An arginine stands out on one helix of the target, a DUF4123 domain-containing protein, where a strand, a loop and a helix of a 64-residue minibinder all meet it. Its charged tip can pair with acids, while its long stem offers a surface for nonpolar groups.

Target sequence: MQRYVLVDASARPDTPQALRYYLQDLPHRSLFARQPEAEHADLGPWLVQLPEFGQAPVEGWLRALEQGHPAVAWLDSAGDFDAVFDHLETCLDLRRPNGTLALLRYWDGRVFVRLQRILTANQRLQLLGPIERWRTRVLGEDVVVSLSATDGQENCDA

Starting binder: MEDFFELLEDLEEEDSKNGVVVKGPNGRIYLIATPRSDSKNITKKDFIIEESDEDIEFLKELLK

Predicted complex (target, then binder):
Amino acid sequence: MQRYVLVDASARPDTPQALRYYLQDLPHRSLFARQPEAEHADLGPWLVQLPEFGQAPVEGWLRALEQGHPAVAWLDSAGDFDAVFDHLETCLDLRRPNGTLALLRYWDGRVFVRLQRILTANQRLQLLGPIERWRTRVLGEDVVVSLSATDGQENCDA
Amino acid sequence: MEDFFELLEDLEEEDSKNGVVVKGPNGRIYLIATPRSDSKNITKKDFIIEESDEDIEFLKELLK
Repeated sequence: MQRYVLVDASARPDTPQALRYYLQDLPHRSLFARQPEAEHADLGPWLVQLPEFGQAPVEGWLRALEQGHPAVAWLDSAGDFDAVFDHLETCLDLRRPNGTLALLRYWDGRVFVRLQRILTANQRLQLLGPIERWRTRVLGEDVVVSLSATDGQENCDA
Repeated sequence: MEDFFELLEDLEEEDSKNGVVVKGPNGRIYLIATPRSDSKNITKKDFIIEESDEDIEFLKELLK
């Protein structure tokens, strides 16, 4: 099981600089790197692969960040970095009934909480894709969605 | 791979001041997305969604 974190680089003015400092030796890429937002990719959501065992220094910084900002999601997946990244990239676009696109902001913890109330179970599984556990912190509460916990039961826990 | 996100076809949605909202359970409004405009008009403000005290209270209700 591989560990990833999804971080909103717009959370604080210093976030892109902090990420560039901490992530020199970890796989990472902005979800906006191949998107219309590419000129501002450093302000988008970044996917980071964490060590399977132990902890990287960036994790302490991110745990501090998530106390005040709904900007951090901790992900577990059996997929490699490219599999997780490509999946999350495909989840950015929502096709609207009028034929235009919307940008689904699932990396924002507030949005993630709302999605748990409006997505069907199948749609929730499609958002997760190769992701087996998604944990984020919103208003001081942890929100966890896990494939093992969602069989026949809604995961409403914070 | 098929487009996962024809999701909004099953939900009532509309533009609002702060983005794209979806009418969900009990007729409540859920802000989940922003319009995807051309790249020329993207600014730093487009990456930050500010929410009112009322939105925060609704979010607290969802977390209970």

All structures here are predicted, and every binding outcome is computed from them rather than measured. Each candidate mutates the working design, the best binder so far, and is compared with it.

Q: What does aspartate in place of loop residue Glu51 do?

A: Predicted affinity is about the same, so Glu51 stays. Both acids form salt bridges with target Arg110 and Arg114, suggesting that the shorter one reaches far enough.

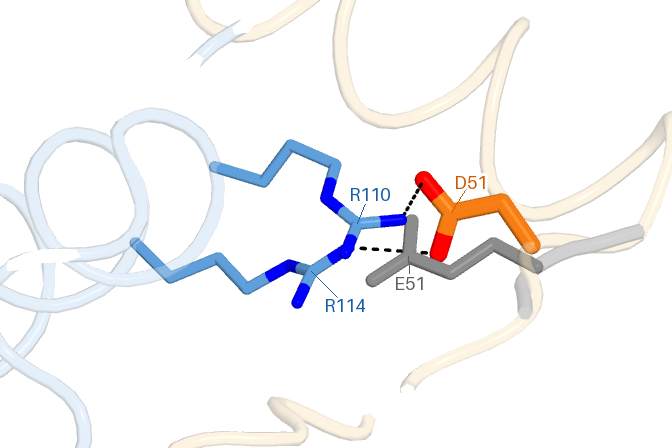
Aspartate (orange) in place of Glu51 (gray), with target Arg110 and Arg114 (blue). These views use one predicted model apiece and draw its polar contacts as dashes; some don't hold up in repeat predictions, and the text doesn't count them.

Q: What about phenylalanine in place of Leu7, tryptophan in place of Glu9 and tyrosine in place of Val20?

A: The candidate is predicted to bind more weakly and is dropped. In the N-terminal loop, position 7 loses target Gln123, while position 9 goes from grazing target Pro97 to lying against Ile118 and Leu119. On the second strand, Tyr20 keeps valine's partners, but binder Asp15 loses its salt bridge to target Arg96. The combined bulk may rearrange this region.

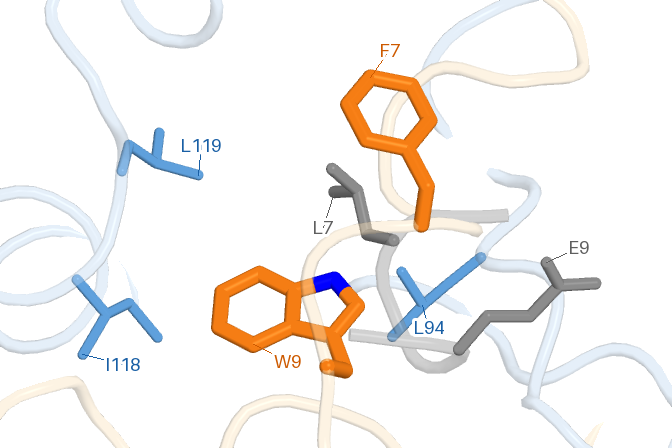
Tryptophan in place of Glu9 and phenylalanine in place of Leu7, with the old binder overlaid on the new pose, near target Leu94, Ile118 and Leu119.

Q: How does glutamine in place of Tyr30, on the third strand, fare?

A: Computed binding goes down sharply, and Tyr30 stays. Tyrosine lies against target Arg114, Arg117 and Ile118, whereas glutamine reaches only Arg114. A broad ring probably covers the arginine stems and isoleucine better than a small polar amide.

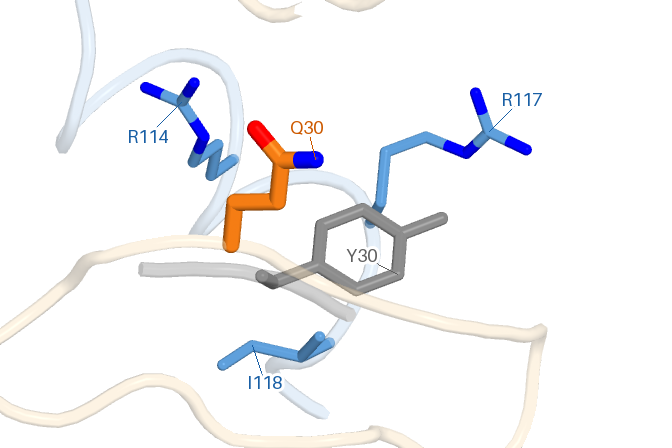
Glutamine in place of Tyr30, with target Arg114, Arg117 and Ile118.

Q: What follows from valine in place of loop residue Lys44?

A: Predicted affinity holds about steady, and the mutation is not kept. Either side chain rests against target Leu43, a nonpolar contact that seems not to need lysine's charge.

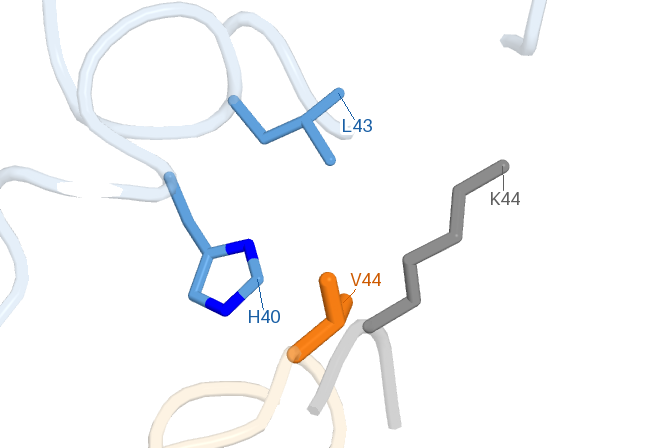
Valine in place of Lys44, with target His40 and Leu43.

Q: In the N-terminal loop, what about glutamate in place of Phe4, serine in place of Glu9 and asparagine in place of Asp10?

A: Computed binding is essentially unchanged, and the working design stands. Phe4 nestles against target Cys91, Gln126 and Leu127, while Glu4 only brushes Gln123 and Gln126. Ser9 settles against target Pro97, and Asn10 has no lasting partner. The loop may be adaptable enough to absorb the lost ring.

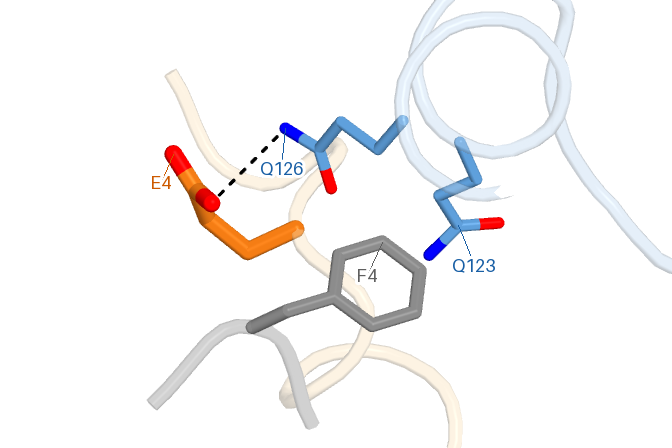
Glutamate in place of Phe4, with the old binder overlaid on the new pose, near target Gln123 and Gln126.

Q: What happens with tryptophan in place of Phe5, lysine in place of Arg36 and serine in place of Ile49, all in loops?

A: Predicted affinity decreases, and none is kept. Trp5 trades target Asp93 for Arg95. Lys36 preserves the salt bridges to target Glu37 and Asp93 but loses the hydrogen bond to Gln35. Ser49 gives up contact with target Arg105 and a backbone hydrogen bond to Arg110. Any of these could contribute.

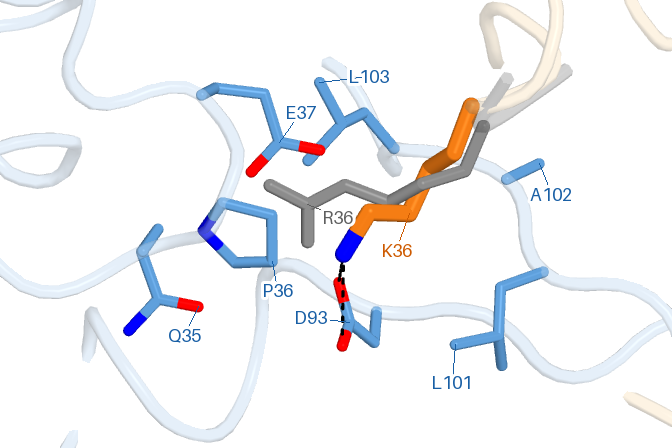
Lysine in place of Arg36, with target Gln35, Glu37, Asp93 and Leu101.

Q: And tyrosine in place of Arg36, histidine in place of Lys44 and tryptophan in place of Phe47?

A: This candidate is predicted to bind far worse and is discarded. Its placement on the target is too uncertain to describe new contacts. The mutations remove the charge that pairs with target Glu37 and Asp93 and enlarge the loop's ring beside target Phe32, His40 and Leu43, both plausible causes.

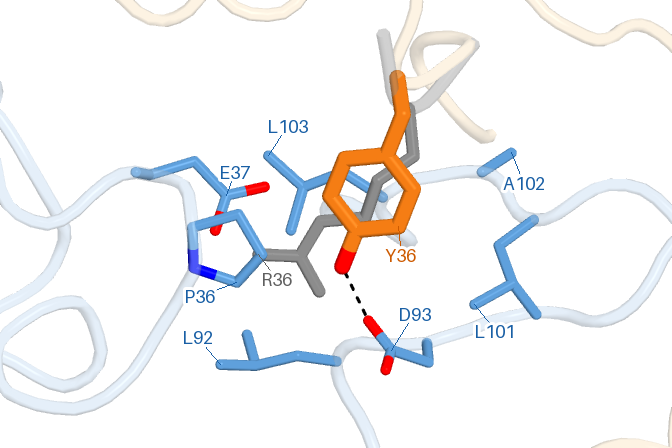
Tyrosine in place of Arg36, with target Glu37, Asp93 and Leu103.

Q: What comes of alanine in place of Val20, methionine in place of Pro35 and isoleucine in place of Arg36?

A: Predicted affinity decreases steeply, and all are dropped. Ala20 loses target Arg96, which Met35 now reaches from the third strand. Ile36 retains only target Leu103, without arginine's salt bridges or hydrogen bonds. Losing that polar network is a likely cause, though it is not tested alone.

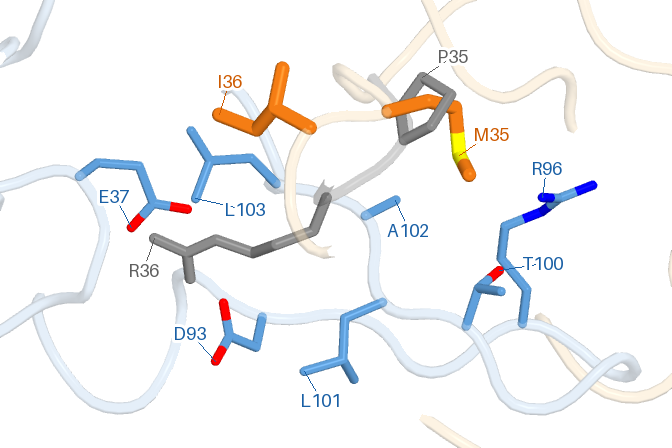
Isoleucine in place of Arg36 and methionine in place of Pro35, with target Glu37, Asp93, Arg96 and Leu103.

Q: How about tyrosine in place of Asp15, histidine in place of Tyr30 and valine in place of Ile56?

A: The candidate is predicted to bind much more weakly and is set aside. On the first strand, Tyr15 touches target Arg96, but the salt bridges from binder positions 13 and 15 vanish. His30 hydrogen-bonds to target Arg114 yet loses Arg117 and Ile118, as glutamine does. Helix residue Val56 meets target Leu139, apparently too little to compensate.

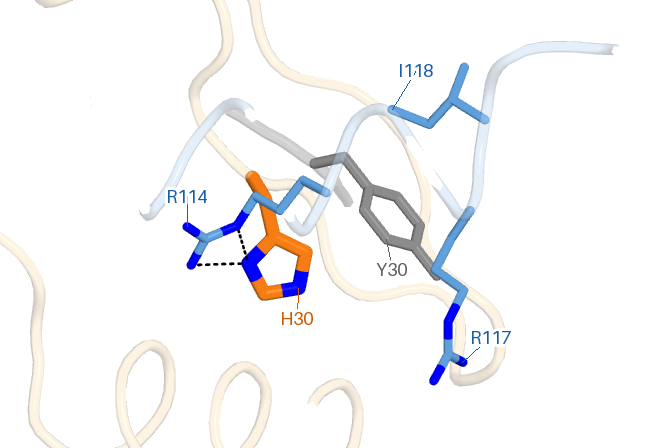
Histidine in place of Tyr30, with target Arg114, Arg117 and Ile118.

Q: What does serine in place of Glu14, on the first strand, do?

A: Computed binding goes up, and Ser14 joins the working design. Glutamate has no stable target partner, and serine merely grazes target Arg96, so direct contacts do not explain the gain. A new salt bridge between binder Glu6 and target Arg95 suggests an indirect effect.

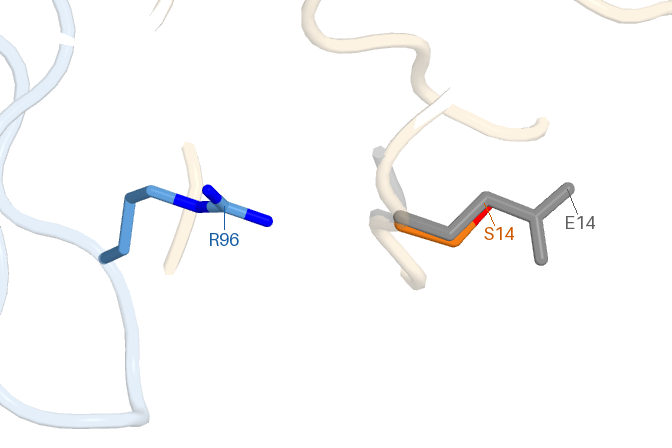
Serine in place of Glu14, with target Arg96.

Q: What about lysine in place of Phe4, isoleucine in place of Phe5 and glutamate in place of Lys44?

A: This candidate is predicted to bind worse and is not kept. In the working design's current model, Phe4 only skims target Asp93, whereas Lys4 forms a salt bridge with it. Ile5 keeps target Leu94 and adds Gln123, Leu127 and a backbone hydrogen bond with Arg95. Glu44 still touches target Leu43. These contacts do not account for the decline.

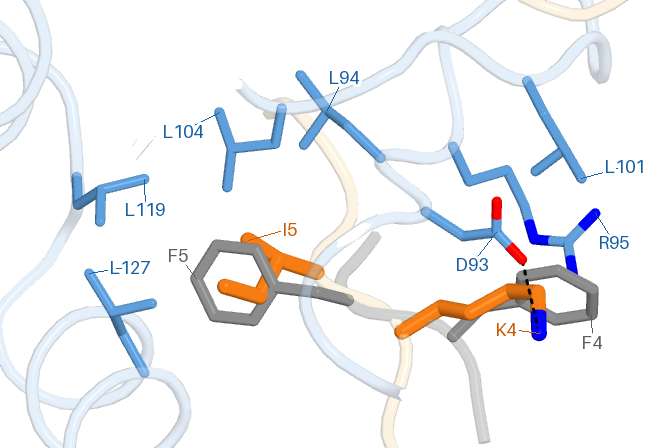
Isoleucine in place of Phe5 and lysine in place of Phe4, with target Asp93, Leu94, Arg95 and Leu127.

Q: What results from tyrosine in place of Glu6, leucine in place of Val22 and arginine in place of Ile56?

A: Computed binding goes down markedly, so the working design stands. Tyr6 touches target Arg95 and gains a backbone hydrogen bond to Gln123, but cannot keep the salt bridge. On the second strand, Leu22 loses valine's contact with target Ile118, while Arg56 leans on target Leu139. Binder Leu31 and Ile32 also lose contacts, so a disturbed third strand may share responsibility.

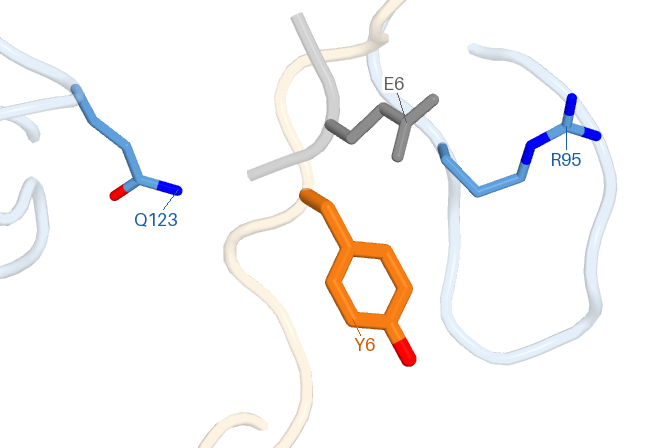
Tyrosine in place of Glu6, with target Arg95 and Gln123.

Q: How do aspartate in place of Glu6, proline in place of Lys44 and phenylalanine in place of Ile49 fare?

A: The candidate is predicted to bind more tightly and becomes the working design. Asp6 maintains the salt bridge to target Arg95. Pro44 touches target His40 as well as Leu43, and Phe49 adds target Val111 to isoleucine's contacts. A stiffer loop and fuller nonpolar contact may both help, but their effects cannot be separated here.

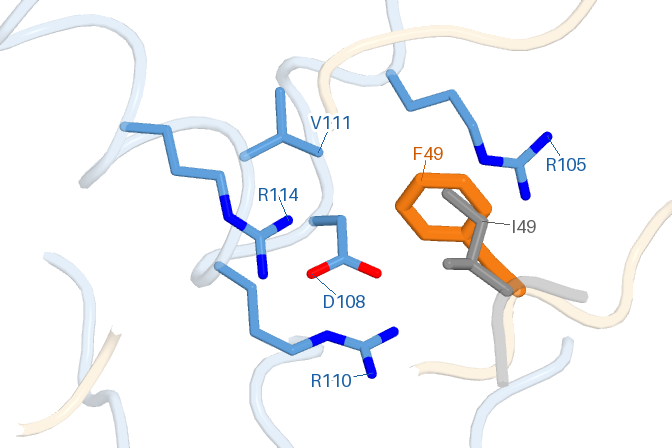
Phenylalanine in place of Ile49, with target Arg105, Arg110 and Val111.

Q: What happens with leucine in place of Pro44?

A: Predicted affinity decreases, and Pro44 stays. Leucine loses target His40 and scarcely reaches Leu43, while binder Phe47 loses target Gly44 and its backbone hydrogen bond to Arg105. Since lysine and valine perform alike here, proline's advantage probably lies in shaping the loop rather than simply being nonpolar.

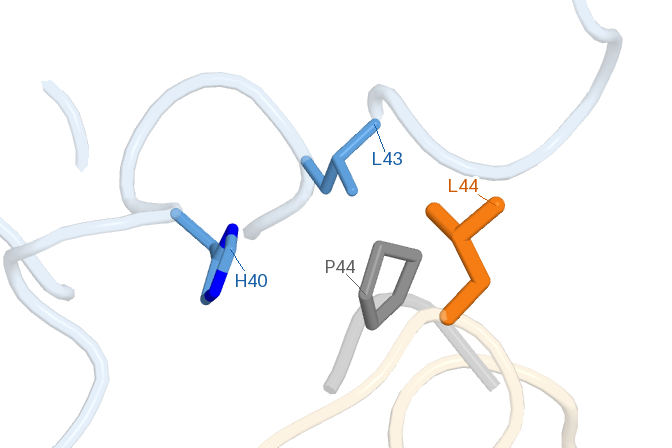
Leucine in place of Pro44, with target His40 and Leu43.

Q: What about tyrosine in place of Phe5, phenylalanine in place of Leu11 and lysine in place of Ser37, all in loops?

A: Predicted affinity increases, and all three are carried forward. Tyr5 keeps phenylalanine's current contacts with target Asp93, Arg95 and Leu101. Leu11 and Ser37 have no lasting partners at this stage, whereas Phe11 reaches target Ile118 and Lys37 brushes target Pro36. Covering the isoleucine may help, as may a new hydrogen bond from binder Asp10 to target Gln123, but no mutation is isolated.

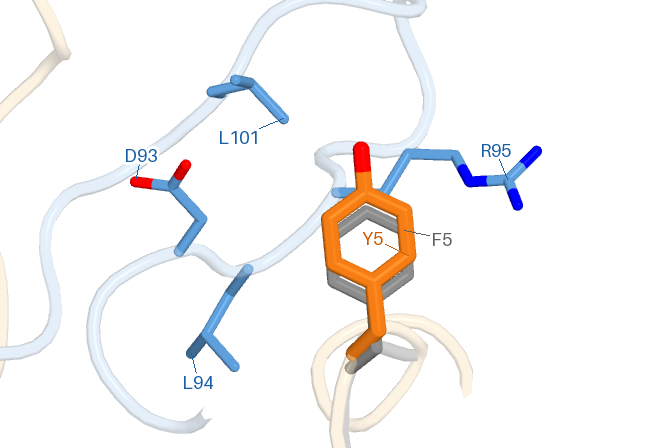
Tyrosine in place of Phe5, with target Asp93, Leu94, Arg95 and Leu101.

Q: What follows from phenylalanine in place of Tyr30, proline in place of Leu31 and asparagine in place of Glu51?

A: Computed binding stays about level, and none is adopted. Phe30 keeps tyrosine's partners, suggesting that the ring matters more than its hydroxyl. Pro31 retains the backbone hydrogen bond to target Arg114 and also rests against it. Asn51 exchanges the salt bridges to target Arg110 and Arg114 for a hydrogen bond to the latter.

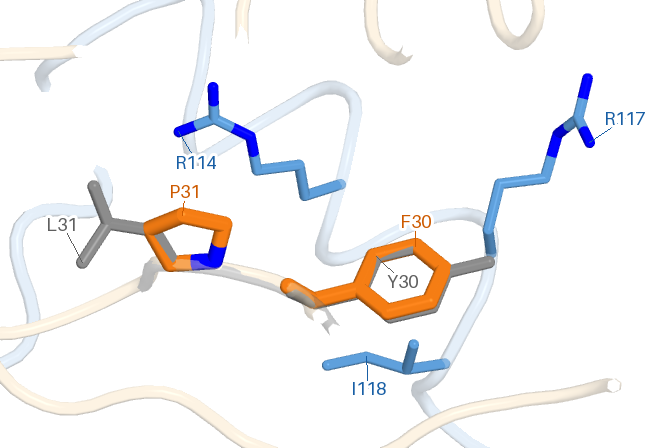
Phenylalanine in place of Tyr30 and proline in place of Leu31, with target Arg114, Arg117 and Ile118.

The best design overall carries Tyr5, Asp6, Phe11, Ser14, Lys37, Pro44 and Phe49, and is predicted to bind far more tightly than the starting binder.

Final sequence: MEDFYDLLEDFEESDSKNGVVVKGPNGRIYLIATPRKDSKNITPKDFIFEESDEDIEFLKELLK

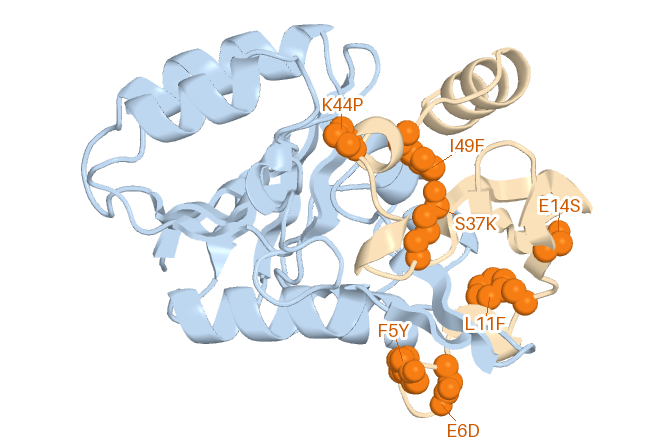
The final complex, with the target pale blue, the binder pale orange and side chains that differ from the start as orange spheres.

The predictions favor a binder whose third strand pairs, through the backbones of Ile32 and Thr34, with target Arg105 and Leu103. On that strand, position 30 wants tyrosine or phenylalanine over target Arg114, Arg117 and Ile118. Arginine appears best at binder position 36, bridging target Glu37 and Asp93, although its replacements all come with other mutations.

Around this core, the favored binder has proline at 44 beside target His40 and Leu43, aromatic rings at 11, 47 and 49, and helix leucines at 59, 62 and 63 against target Val113. Acids at 6, 13 and 15 face target Arg95 and Arg96, while serine is preferred to glutamate at 14. Of these choices, only Pro44 and Ser14 have support from single mutations. Binder positions 4 and 51 look more forgiving. The predictions argue against glutamine or histidine at 30, leucine at 44, and combinations that remove the charges facing target Glu37, Asp93, Arg95 or Arg96.